# Reshaping a nanobody's interface with a Rap1a protein

The starting design is a 125-residue nanobody, and its target is a Rap1a immunity protein domain-containing protein from Bradyrhizobium sp. STM 3843, possibly just one domain of it. Every structure and binding outcome here is a computational estimate, and none has been measured.

Target sequence: MSARTFLDNYDKYGVPMQDFYEKMLGANENGMSWANAAIEVEGGVKLYCMPDSLALAPQQNVQILRQYVTDHPEHAKRPFGLVLLSALRETFPCPAGKRP

Starting nanobody: QVQLQESGGGLVQPGGSLRLSCAASGLTFKVFLMGWFRQAPGKEREFVAMISWDGGSTDYADSVKGRFTISRDNGKNTVYLQMDSLKPEDTAVYYCAAAALPDRSGLRDAQVFSWGQGTQVTVSS

Here is the predicted structure of the unmutated complex.
């Protein structure tokens, strides 16, 4: 499922189905957060750097994805999980230094 | 790194008006809730107002409802607080805040992750 298709379906189906799409996106973000932590534990550089103790509601993950697709329409047909990762990297850049 | 800079504070007489501005840099402003908090001398920082990322929802402390209006301009990465009918009790340092919702919370329960340096508002004769 592309990021475009994800967002179009999210808007089309309204509130009852939006919870399902929000949980799907939240599960992807949670998986990425564990991968990011594992990279750091192994001495690598994190892919993105969220502020400590910040929790993101599922609706904010959707807004992060939506804003990225708006700013980078050429990426809209990529898988929504890959686009979410790119959006998180832009939204929460790590401090100065080389990135993986 | 988000950086927030307030402006527009000053001295005003009771019943007067001020407009605070907060410029944001270093993050995608359009994805976050933005808000205002204030801290009077000897008191804890208290919630004043919060606005959703698209401006579609707002919330206010009971003490400022009907007098204060929060707004945002996502094209300028700026959030505003219009303060009308000012009272001596509104005297405080006003802080701009960037926030996220912790799951299914109301706007007042938003989790602040970045603060401005503050701007002084003084309401006195």
């Amino acid at each position: 499922m592309s990021a475009r298709t994800f967002l179009d379906n999210y808007d089309k189906y309204g509130v009852p189905m939006q919870d399902f799409y929000e949980k799907m996106l939240g599960a992807n973000e949670n998986g990425m957060s564990w991968a990011n932590a594992a990279i750091e534990v192994e001495g690598g550089v994190k892919l993105y750097c969220m502020p400590d103790s910040l929790a993101l509601a599922p609706q904010q993950n959707v807004q992060i994805l939506r804003q990225y697709v708006t700013d980078h329409p050429e990426h809209a047909k990529r898988p929504f999980g890959l686009v979410l990762l790119s959006a998180l990297r832009e939204t929460f850049p790590c401090p100065a230094g080389k990135r993986p | 790194q988000v950086q927030l800079q307030e402006s527009g504070g000053g001295l005003v007489q009771p019943g007067g008006s001020l407009r605070l501005s907060c410029a944001a840099s270093g993050l995608t402003f359009k994805v976050f809730l933005m808000g205002w908090f204030r801290q009077a001398p000897g008191k804890e920082r208290e919630f004043v107002a919060m606005i959703s990322w698209d401006g579609g929802s707002t919330d206010y402390a009971d003490s400022v409802k009907g007098r204060f209006t929060i707004s945002r301009d996502n094209g300028k990465n700026t959030v505003y607080l219009q303060m009308d009918s000012l009272k001596p009790e509104d005297t405080a340092v006003y802080y701009c805040a960037a926030a996220a919702l912790p799951d299914r919370s109301g706007l007042r329960d938003a989790q602040v992750f970045s603060w401005g340096q503050g701007t002084q508002v003084t309401v006195s004769s």

Residues are numbered sequentially along each chain, without an antibody numbering scheme.

The nanobody sits across a helical surface and a neighboring loop. In CDR1, K30 rests on target Q67, V31 lies against Q63, I64 and Q67, and F32 meets T91 and F92. W53 of CDR2 leans on target Q63. The backbones of V31 and of L101, in CDR3, hydrogen bond to target Q60, while Q111 and F113, also in CDR3, engage the target loop from P51 to A55.

Each trial is compared with the reference, meaning the best design so far.

## L to F at position 101

This CDR3 substitution would impair predicted recognition of the target. True?

Prediction: True, recognition is impaired. L101 bonds to target Q60 through its backbone, which phenylalanine could also do, yet the variant finds no reliable placement. The ring may fit poorly here, and L101 stays.

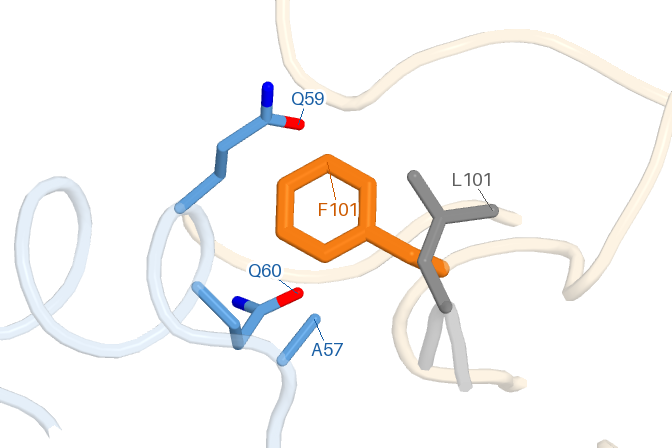
L to F at position 101 near target A57, Q59 and Q60, with the old side chain gray, the new one orange and target residues blue. In every panel, a dashed line is a polar contact in that particular model; a bond that most other predictions lack is treated as absent in the text.

## D to T at position 103

Is predicted binding preserved with threonine at this CDR3 position?

Prediction: No, it's reduced. D103 only grazes target A57, and the variant cannot be placed with confidence. So faint a contact doesn't explain the loss. The reference is unchanged.

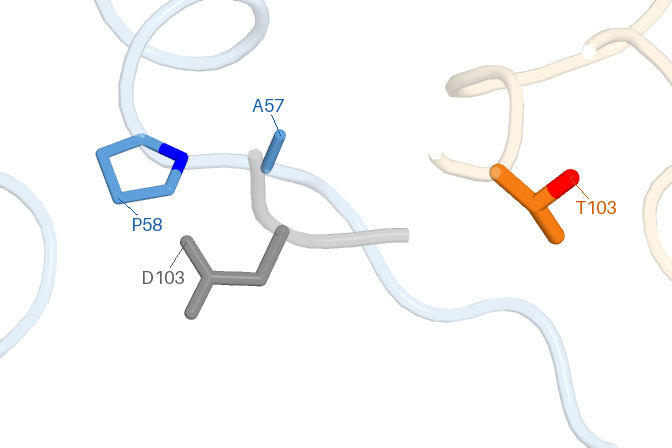
D to T at position 103, laid onto the earlier design's pose, near target A57 and P58.

## F to V at position 32 and Q to Y at position 111

Would the nanobody be expected to bind better or worse after both substitutions?

Prediction: Worse, with no dependable model of the complex. Valine probably lacks F32's reach to target T91 and F92, while tyrosine removes the amide that bonds to the backbone of target S53 and A55. Either could be responsible, and neither is kept.

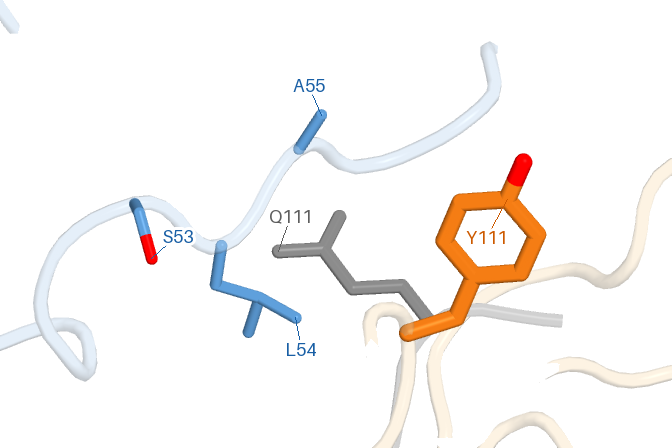
Q to Y at position 111, laid onto the earlier design's pose, near target S53, L54 and A55.

## Q to E at position 111

Is modelled binding enhanced by glutamate here?

Prediction: No, it is diminished, and the placement becomes uncertain. Glutamate has nearly glutamine's shape but cannot ordinarily donate a hydrogen bond. The backbone of target S53 and A55 may need a well-positioned donor, so Q111 remains.

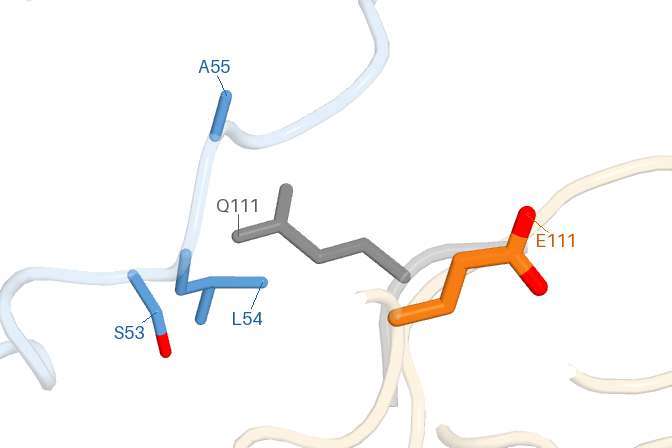
Q to E at position 111 beside target S53, L54 and A55.

## K to T at position 30

What consequence does this CDR1 substitution have for predicted binding?

Prediction: Binding becomes weaker. K30 lays its long side chain against target Q67, and no convincing complex emerges with threonine. Lost reach or lost charge could be the cause. Lysine stays.

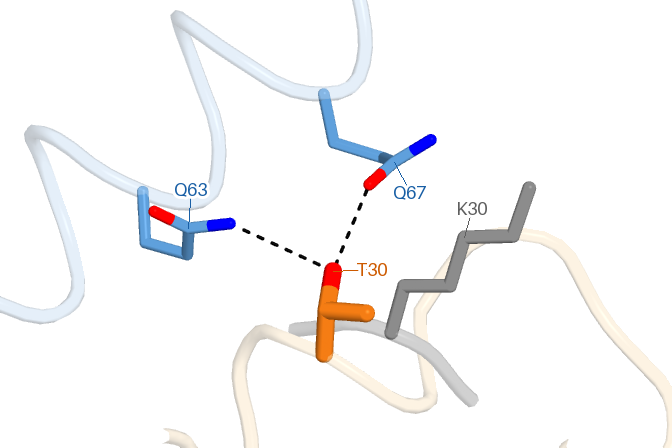
K to T at position 30 near target Q63 and Q67.

## F to Y at position 113

If we introduce tyrosine here in CDR3, does predicted binding go down?

Prediction: No, it goes up by a large margin. Y113 keeps phenylalanine's contacts with target P51 and L54 and also reaches F92. Elsewhere, T28 meets target E90 and the A99 backbone bonds to Q60, although Q111 loses its bond to S53.

The added hydroxyl has no evident hydrogen-bond partner, so the gain may reflect a better-seated ring. This variant becomes the reference.

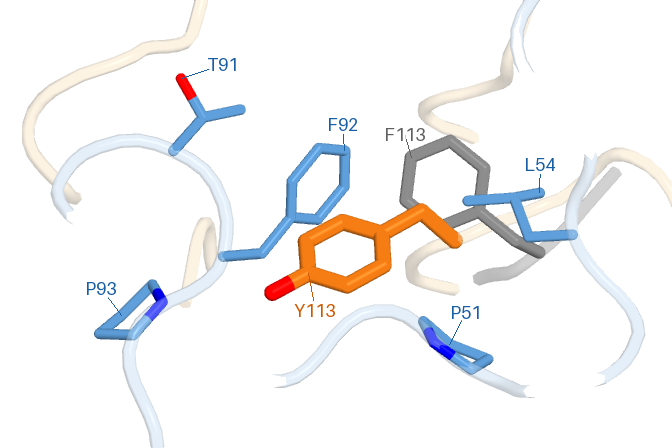
F to Y at position 113 among target P51, L54, T91, F92 and P93.

## A to V at position 100

This CDR3 substitution would impair predicted recognition. True?

Prediction: Not true; recognition improves. Alanine touches only target L54, whereas valine also reaches L56, Q60 and F92, plausibly filling a largely hydrophobic hollow. Nanobody Q111 also regains its bond to target S53 and its contact with L54. V100 joins Y113 in the reference.

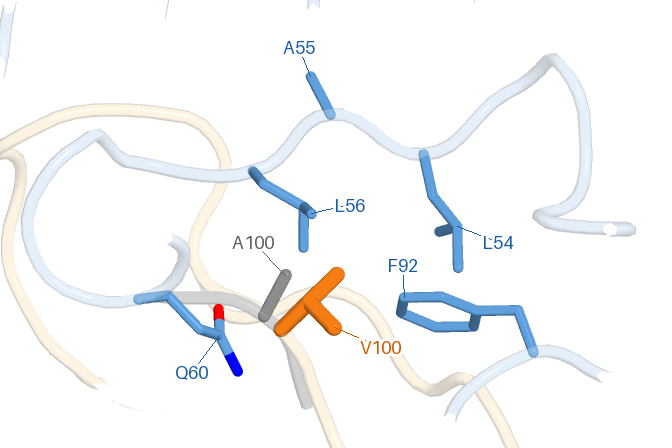
A to V at position 100 among target L54, A55, L56, Q60 and F92.

## K to R at position 30

Is modelled binding preserved in the arginine variant?

Prediction: Yes, essentially preserved. Like lysine in this reference, arginine rests on target Q67 and bonds to Q63 through its backbone. Set beside the threonine result, this suggests that a long, positive side chain suits the position. With nothing gained, K30 stays.

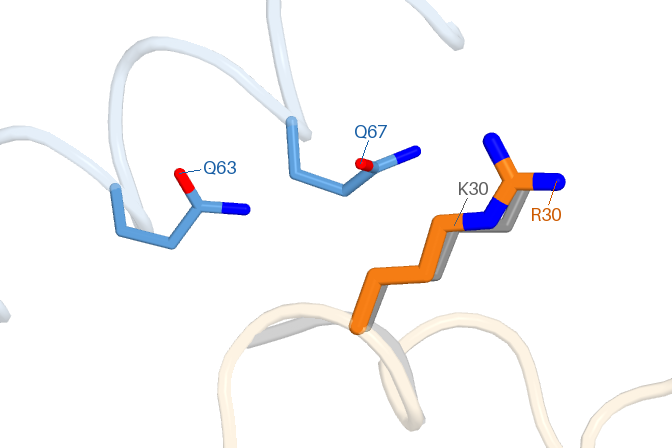
K to R at position 30 beside target Q63 and Q67.

## V to L at position 31

Would we expect better or worse binding after this CDR1 substitution?

Prediction: Much worse, with no reliable placement. V31 nestles against target I64 and Q67 while its backbone bonds to Q60. Leucine is also hydrophobic, but its extra length may push the loop off the helix. Valine is retained.

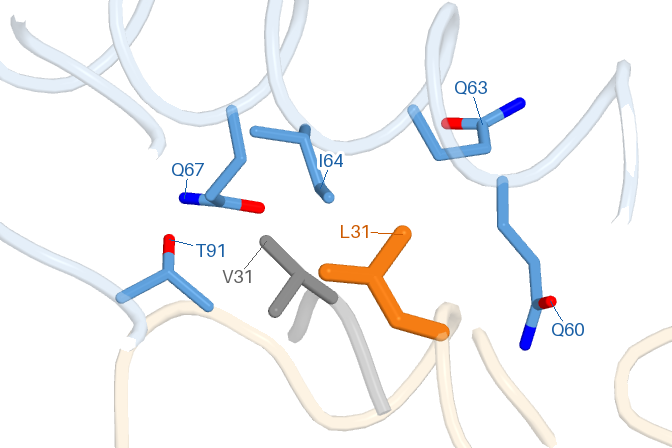
V to L at position 31 near target Q60, Q63, I64, Q67 and T91.

## Y to W at position 113

Is predicted binding enhanced by tryptophan?

Prediction: No, it is greatly diminished. The larger ring keeps target P51 and F92 but trades L54 for C49. Nanobody Q111 loses its bond to target S53, while D103 gains packing and a backbone bond with A55. The bulk seems to shift CDR3 unfavorably, so Y113 stays.

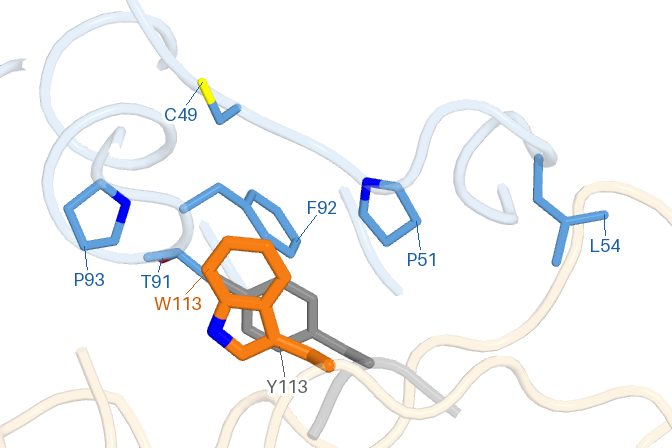
Y to W at position 113 among target C49, P51, L54, T91, F92 and P93.

## Y to F at position 113

What does restoring phenylalanine, now alongside V100, do to predicted binding?

Prediction: Binding becomes far weaker. The ring holds only target P51, letting go of L54 and F92. V100 and Q111 also lose L54, and Q111's bond to S53 disappears. New contacts from nanobody D103 to target A55 and from Q111 to D52 evidently don't compensate. Tyrosine appears to position its neighbors too, and it stays.

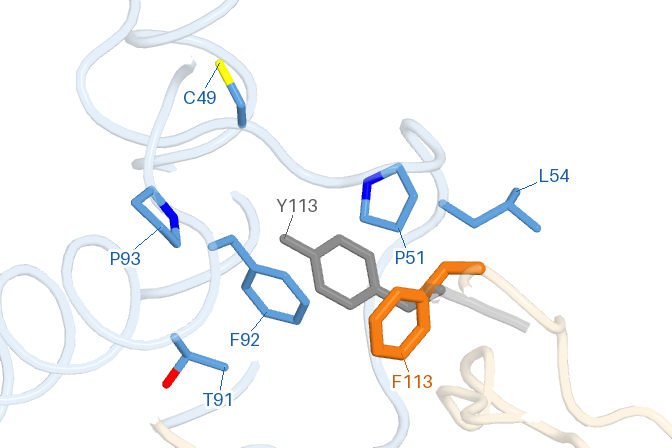
Y to F at position 113 among target C49, P51, L54, T91, F92 and P93.

## A to G at position 99 and Y to F at position 113

If we introduce both CDR3 substitutions, does modelled binding go down?

Prediction: Yes, it drops steeply. G99 merely brushes target Q60, where alanine made a backbone bond, and F113 again holds only P51. Q111 loses its bond to target A55 as D103 gains one. Phenylalanine alone already causes a large loss, so glycine's share is unclear. Neither is kept.

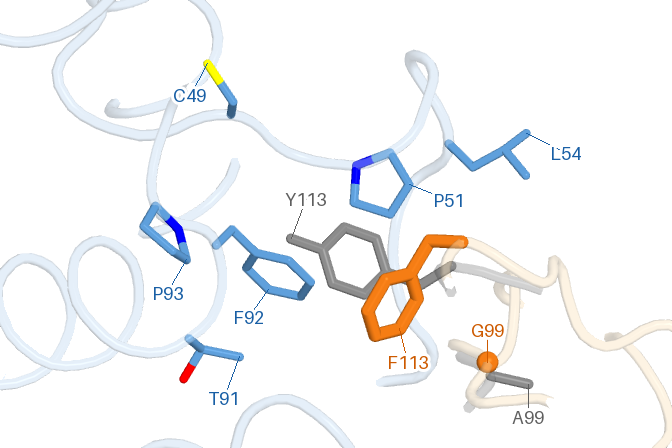
Y to F at position 113 and A to G at position 99, shown with target C49, P51, L54, T91, F92 and P93.

## D to L at position 103

Leucine here would impair predicted recognition. True?

Prediction: Not true; recognition stays about steady. Aspartate skims target A57, and leucine skims A55, L56 and A57, while nanobody F32 loses touch with target F92. The negative charge seems dispensable in this reference, leaving threonine's earlier effect on the starting design unexplained. D103 remains.

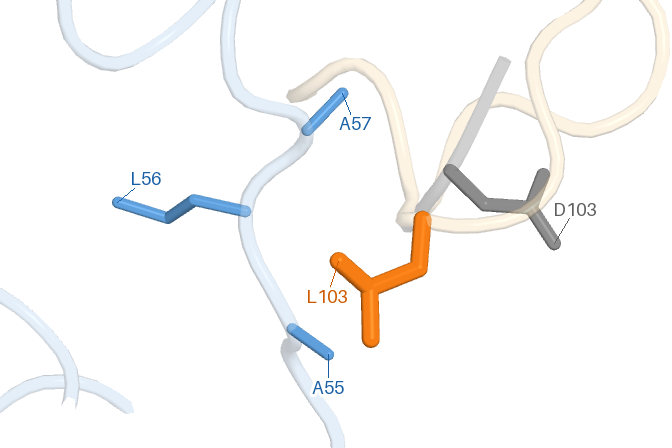
D to L at position 103 near target A55, L56 and A57.

## L to K at position 33

Is predicted binding preserved with lysine at this CDR1 position?

Prediction: No, it's sharply reduced, and no trustworthy complex forms in the model. L33 hardly contacts target Q60, so lost contacts explain little. Leucine may support the binding loops in a spot that tolerates charge poorly. It is retained.

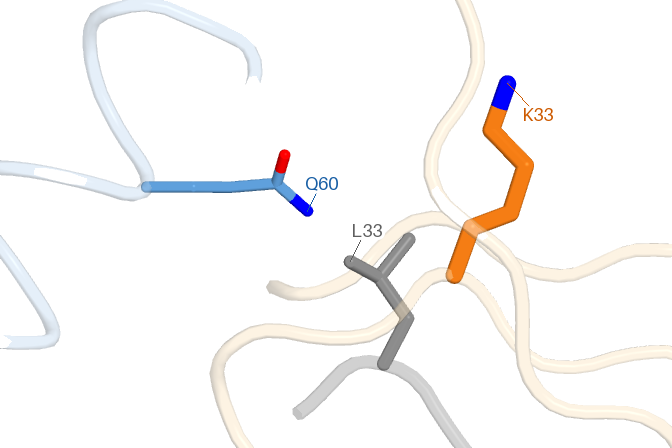
L to K at position 33 near target Q60.

## V to E at position 100 and Y to R at position 113

Would this pair be expected to bind better or worse?

Prediction: Far worse, with no settled placement. V100 and Y113 together cover target P51, L54, L56, Q60 and F92. Burying charges against this mostly nonpolar surface is probably costly, though the two effects cannot be separated. The reference stands.

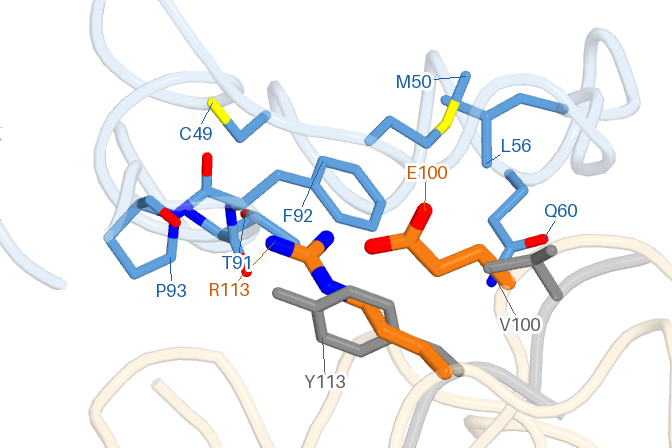
V to E at position 100 and Y to R at position 113, laid onto the earlier design's pose, with target C49, M50, L56, Q60, T91, F92 and P93.

## L to P at position 101 and P to A at position 102

Is modelled binding enhanced by these CDR3 substitutions?

Prediction: No, it is diminished. P101 rests on target Q60 but loses leucine's backbone bonds to A57 and Q60. A102 makes no lasting contact, where proline brushed target A55 and A57.

Nanobody D103 and R104 gain backbone bonds to target Q59, but L27 loses E90, V100 loses F92, and Q111 loses S53. The loop appears to rearrange, and neither substitution is carried forward.

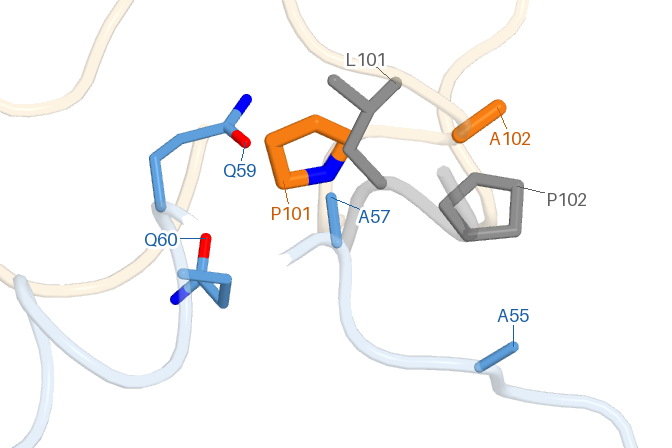
L to P at position 101 and P to A at position 102 near target A55, A57, Q59 and Q60.

## T to K at position 28 and P to N at position 102

What consequence does this CDR1 and CDR3 pair have for predicted binding?

Prediction: Binding becomes stronger. Threonine rests on target E90 and T91, whereas lysine keeps E90 and forms salt bridges with both D71 and E90. N102, like proline, only brushes target A55 and A57. Nanobody W53 gains a hydrogen bond to target Q63, while L27 loses E90 and V100 loses F92.

Charge pairing is an appealing explanation, but neither substitution is tested alone. Both enter the reference.

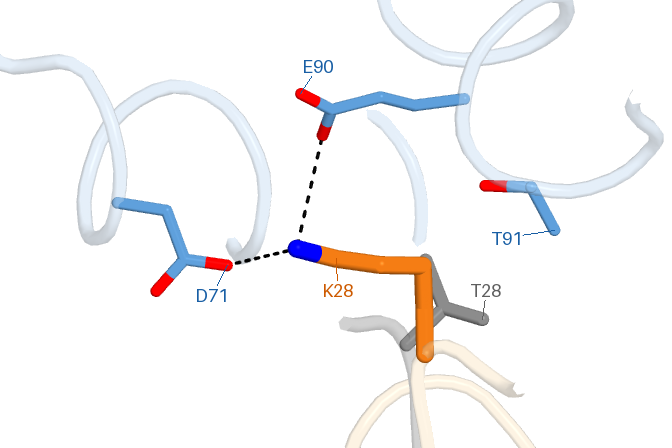
T to K at position 28 near target D71, E90 and T91.

## L to P at position 101

If we introduce proline by itself, now beside N102, does predicted binding go down?

Prediction: Yes, it drops a long way. P101 touches target Q60 but gives up leucine's packing on A57 and its backbone bonds to A57 and Q60. Q111 loses target S53, though V31 gains Q63. Proline has no backbone NH and restricts the chain's shape, which probably disrupts the pairing in both proline variants. L101 stays.

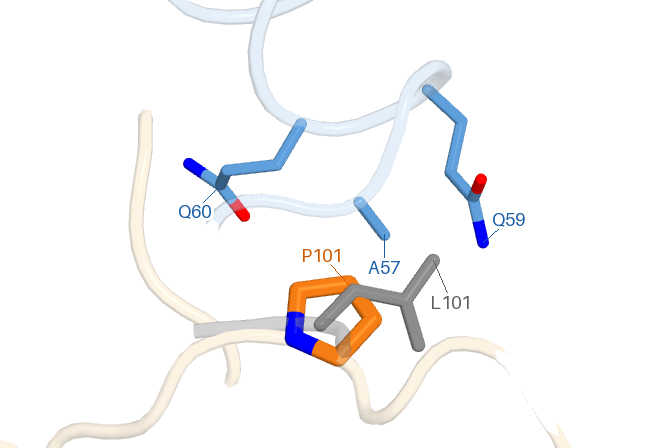
L to P at position 101 near target A57, Q59 and Q60.

## V to I at position 100 and L to F at position 101

These larger side chains would impair predicted recognition. True?

Prediction: True, recognition is impaired. I100 keeps target L54 and Q60 but loses L56. F101 keeps the backbone bond to Q60 but leaves A57 for Q59. Nanobody D103 picks up target A57, while Q111 loses S53 and L54. Phenylalanine also hurts the starting design, so isoleucine's role is uncertain. Neither is kept.

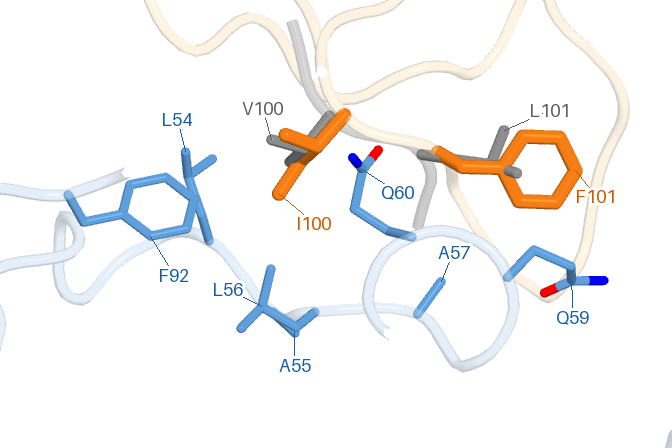
V to I at position 100 and L to F at position 101 with target L54, A55, L56, A57, Q59, Q60 and F92.

## The best design

The best design carries four substitutions: T to K at position 28, A to V at position 100, P to N at position 102, and F to Y at position 113. Its interface is confidently modelled, and it is predicted to bind far better than the starting nanobody.

Final sequence: QVQLQESGGGLVQPGGSLRLSCAASGLKFKVFLMGWFRQAPGKEREFVAMISWDGGSTDYADSVKGRFTISRDNGKNTVYLQMDSLKPEDTAVYYCAAAVLNDRSGLRDAQVYSWGQGTQVTVSS

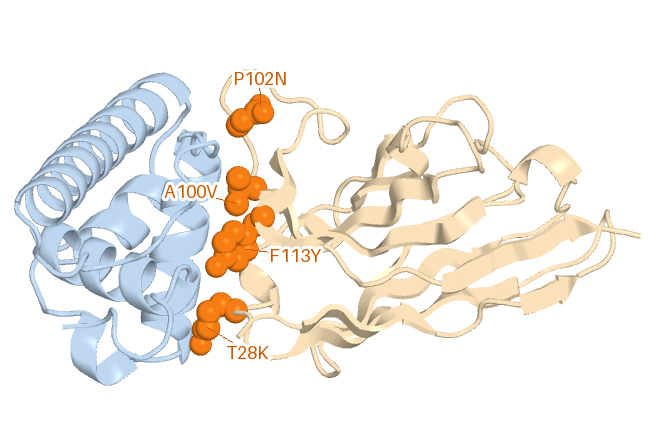
The whole final complex, with the target pale blue, the nanobody pale orange, and side chains that differ from the start as orange spheres.

## What this target wants from a binder

The predictions favor a close, uncharged fit over target P51, L54, L56 and F92. That means tyrosine at nanobody position 113, where phenylalanine and tryptophan both fare far worse, and compact valine at 100. Along the adjoining target backbone, they favor glutamine at 111 for S53 and A55, and leucine at 101, whose own backbone bonds to A57 and Q60.

On the helices, the models favor valine at 31 against target I64 and Q67, and lysine or arginine at 30. F32 and W53 add aromatic packing, though neither is tested alone. Lysine at 28 complements target D71 and E90, with its benefit seen only alongside N102.

The predictions argue against extra bulk at 31, proline or phenylalanine at 101, threonine at 30, lysine at 33, glutamate at 111, and charges placed together at 100 and 113. Position 103 accepts leucine in one reference but fares poorly with threonine in another, so even the edge of the interface calls for care.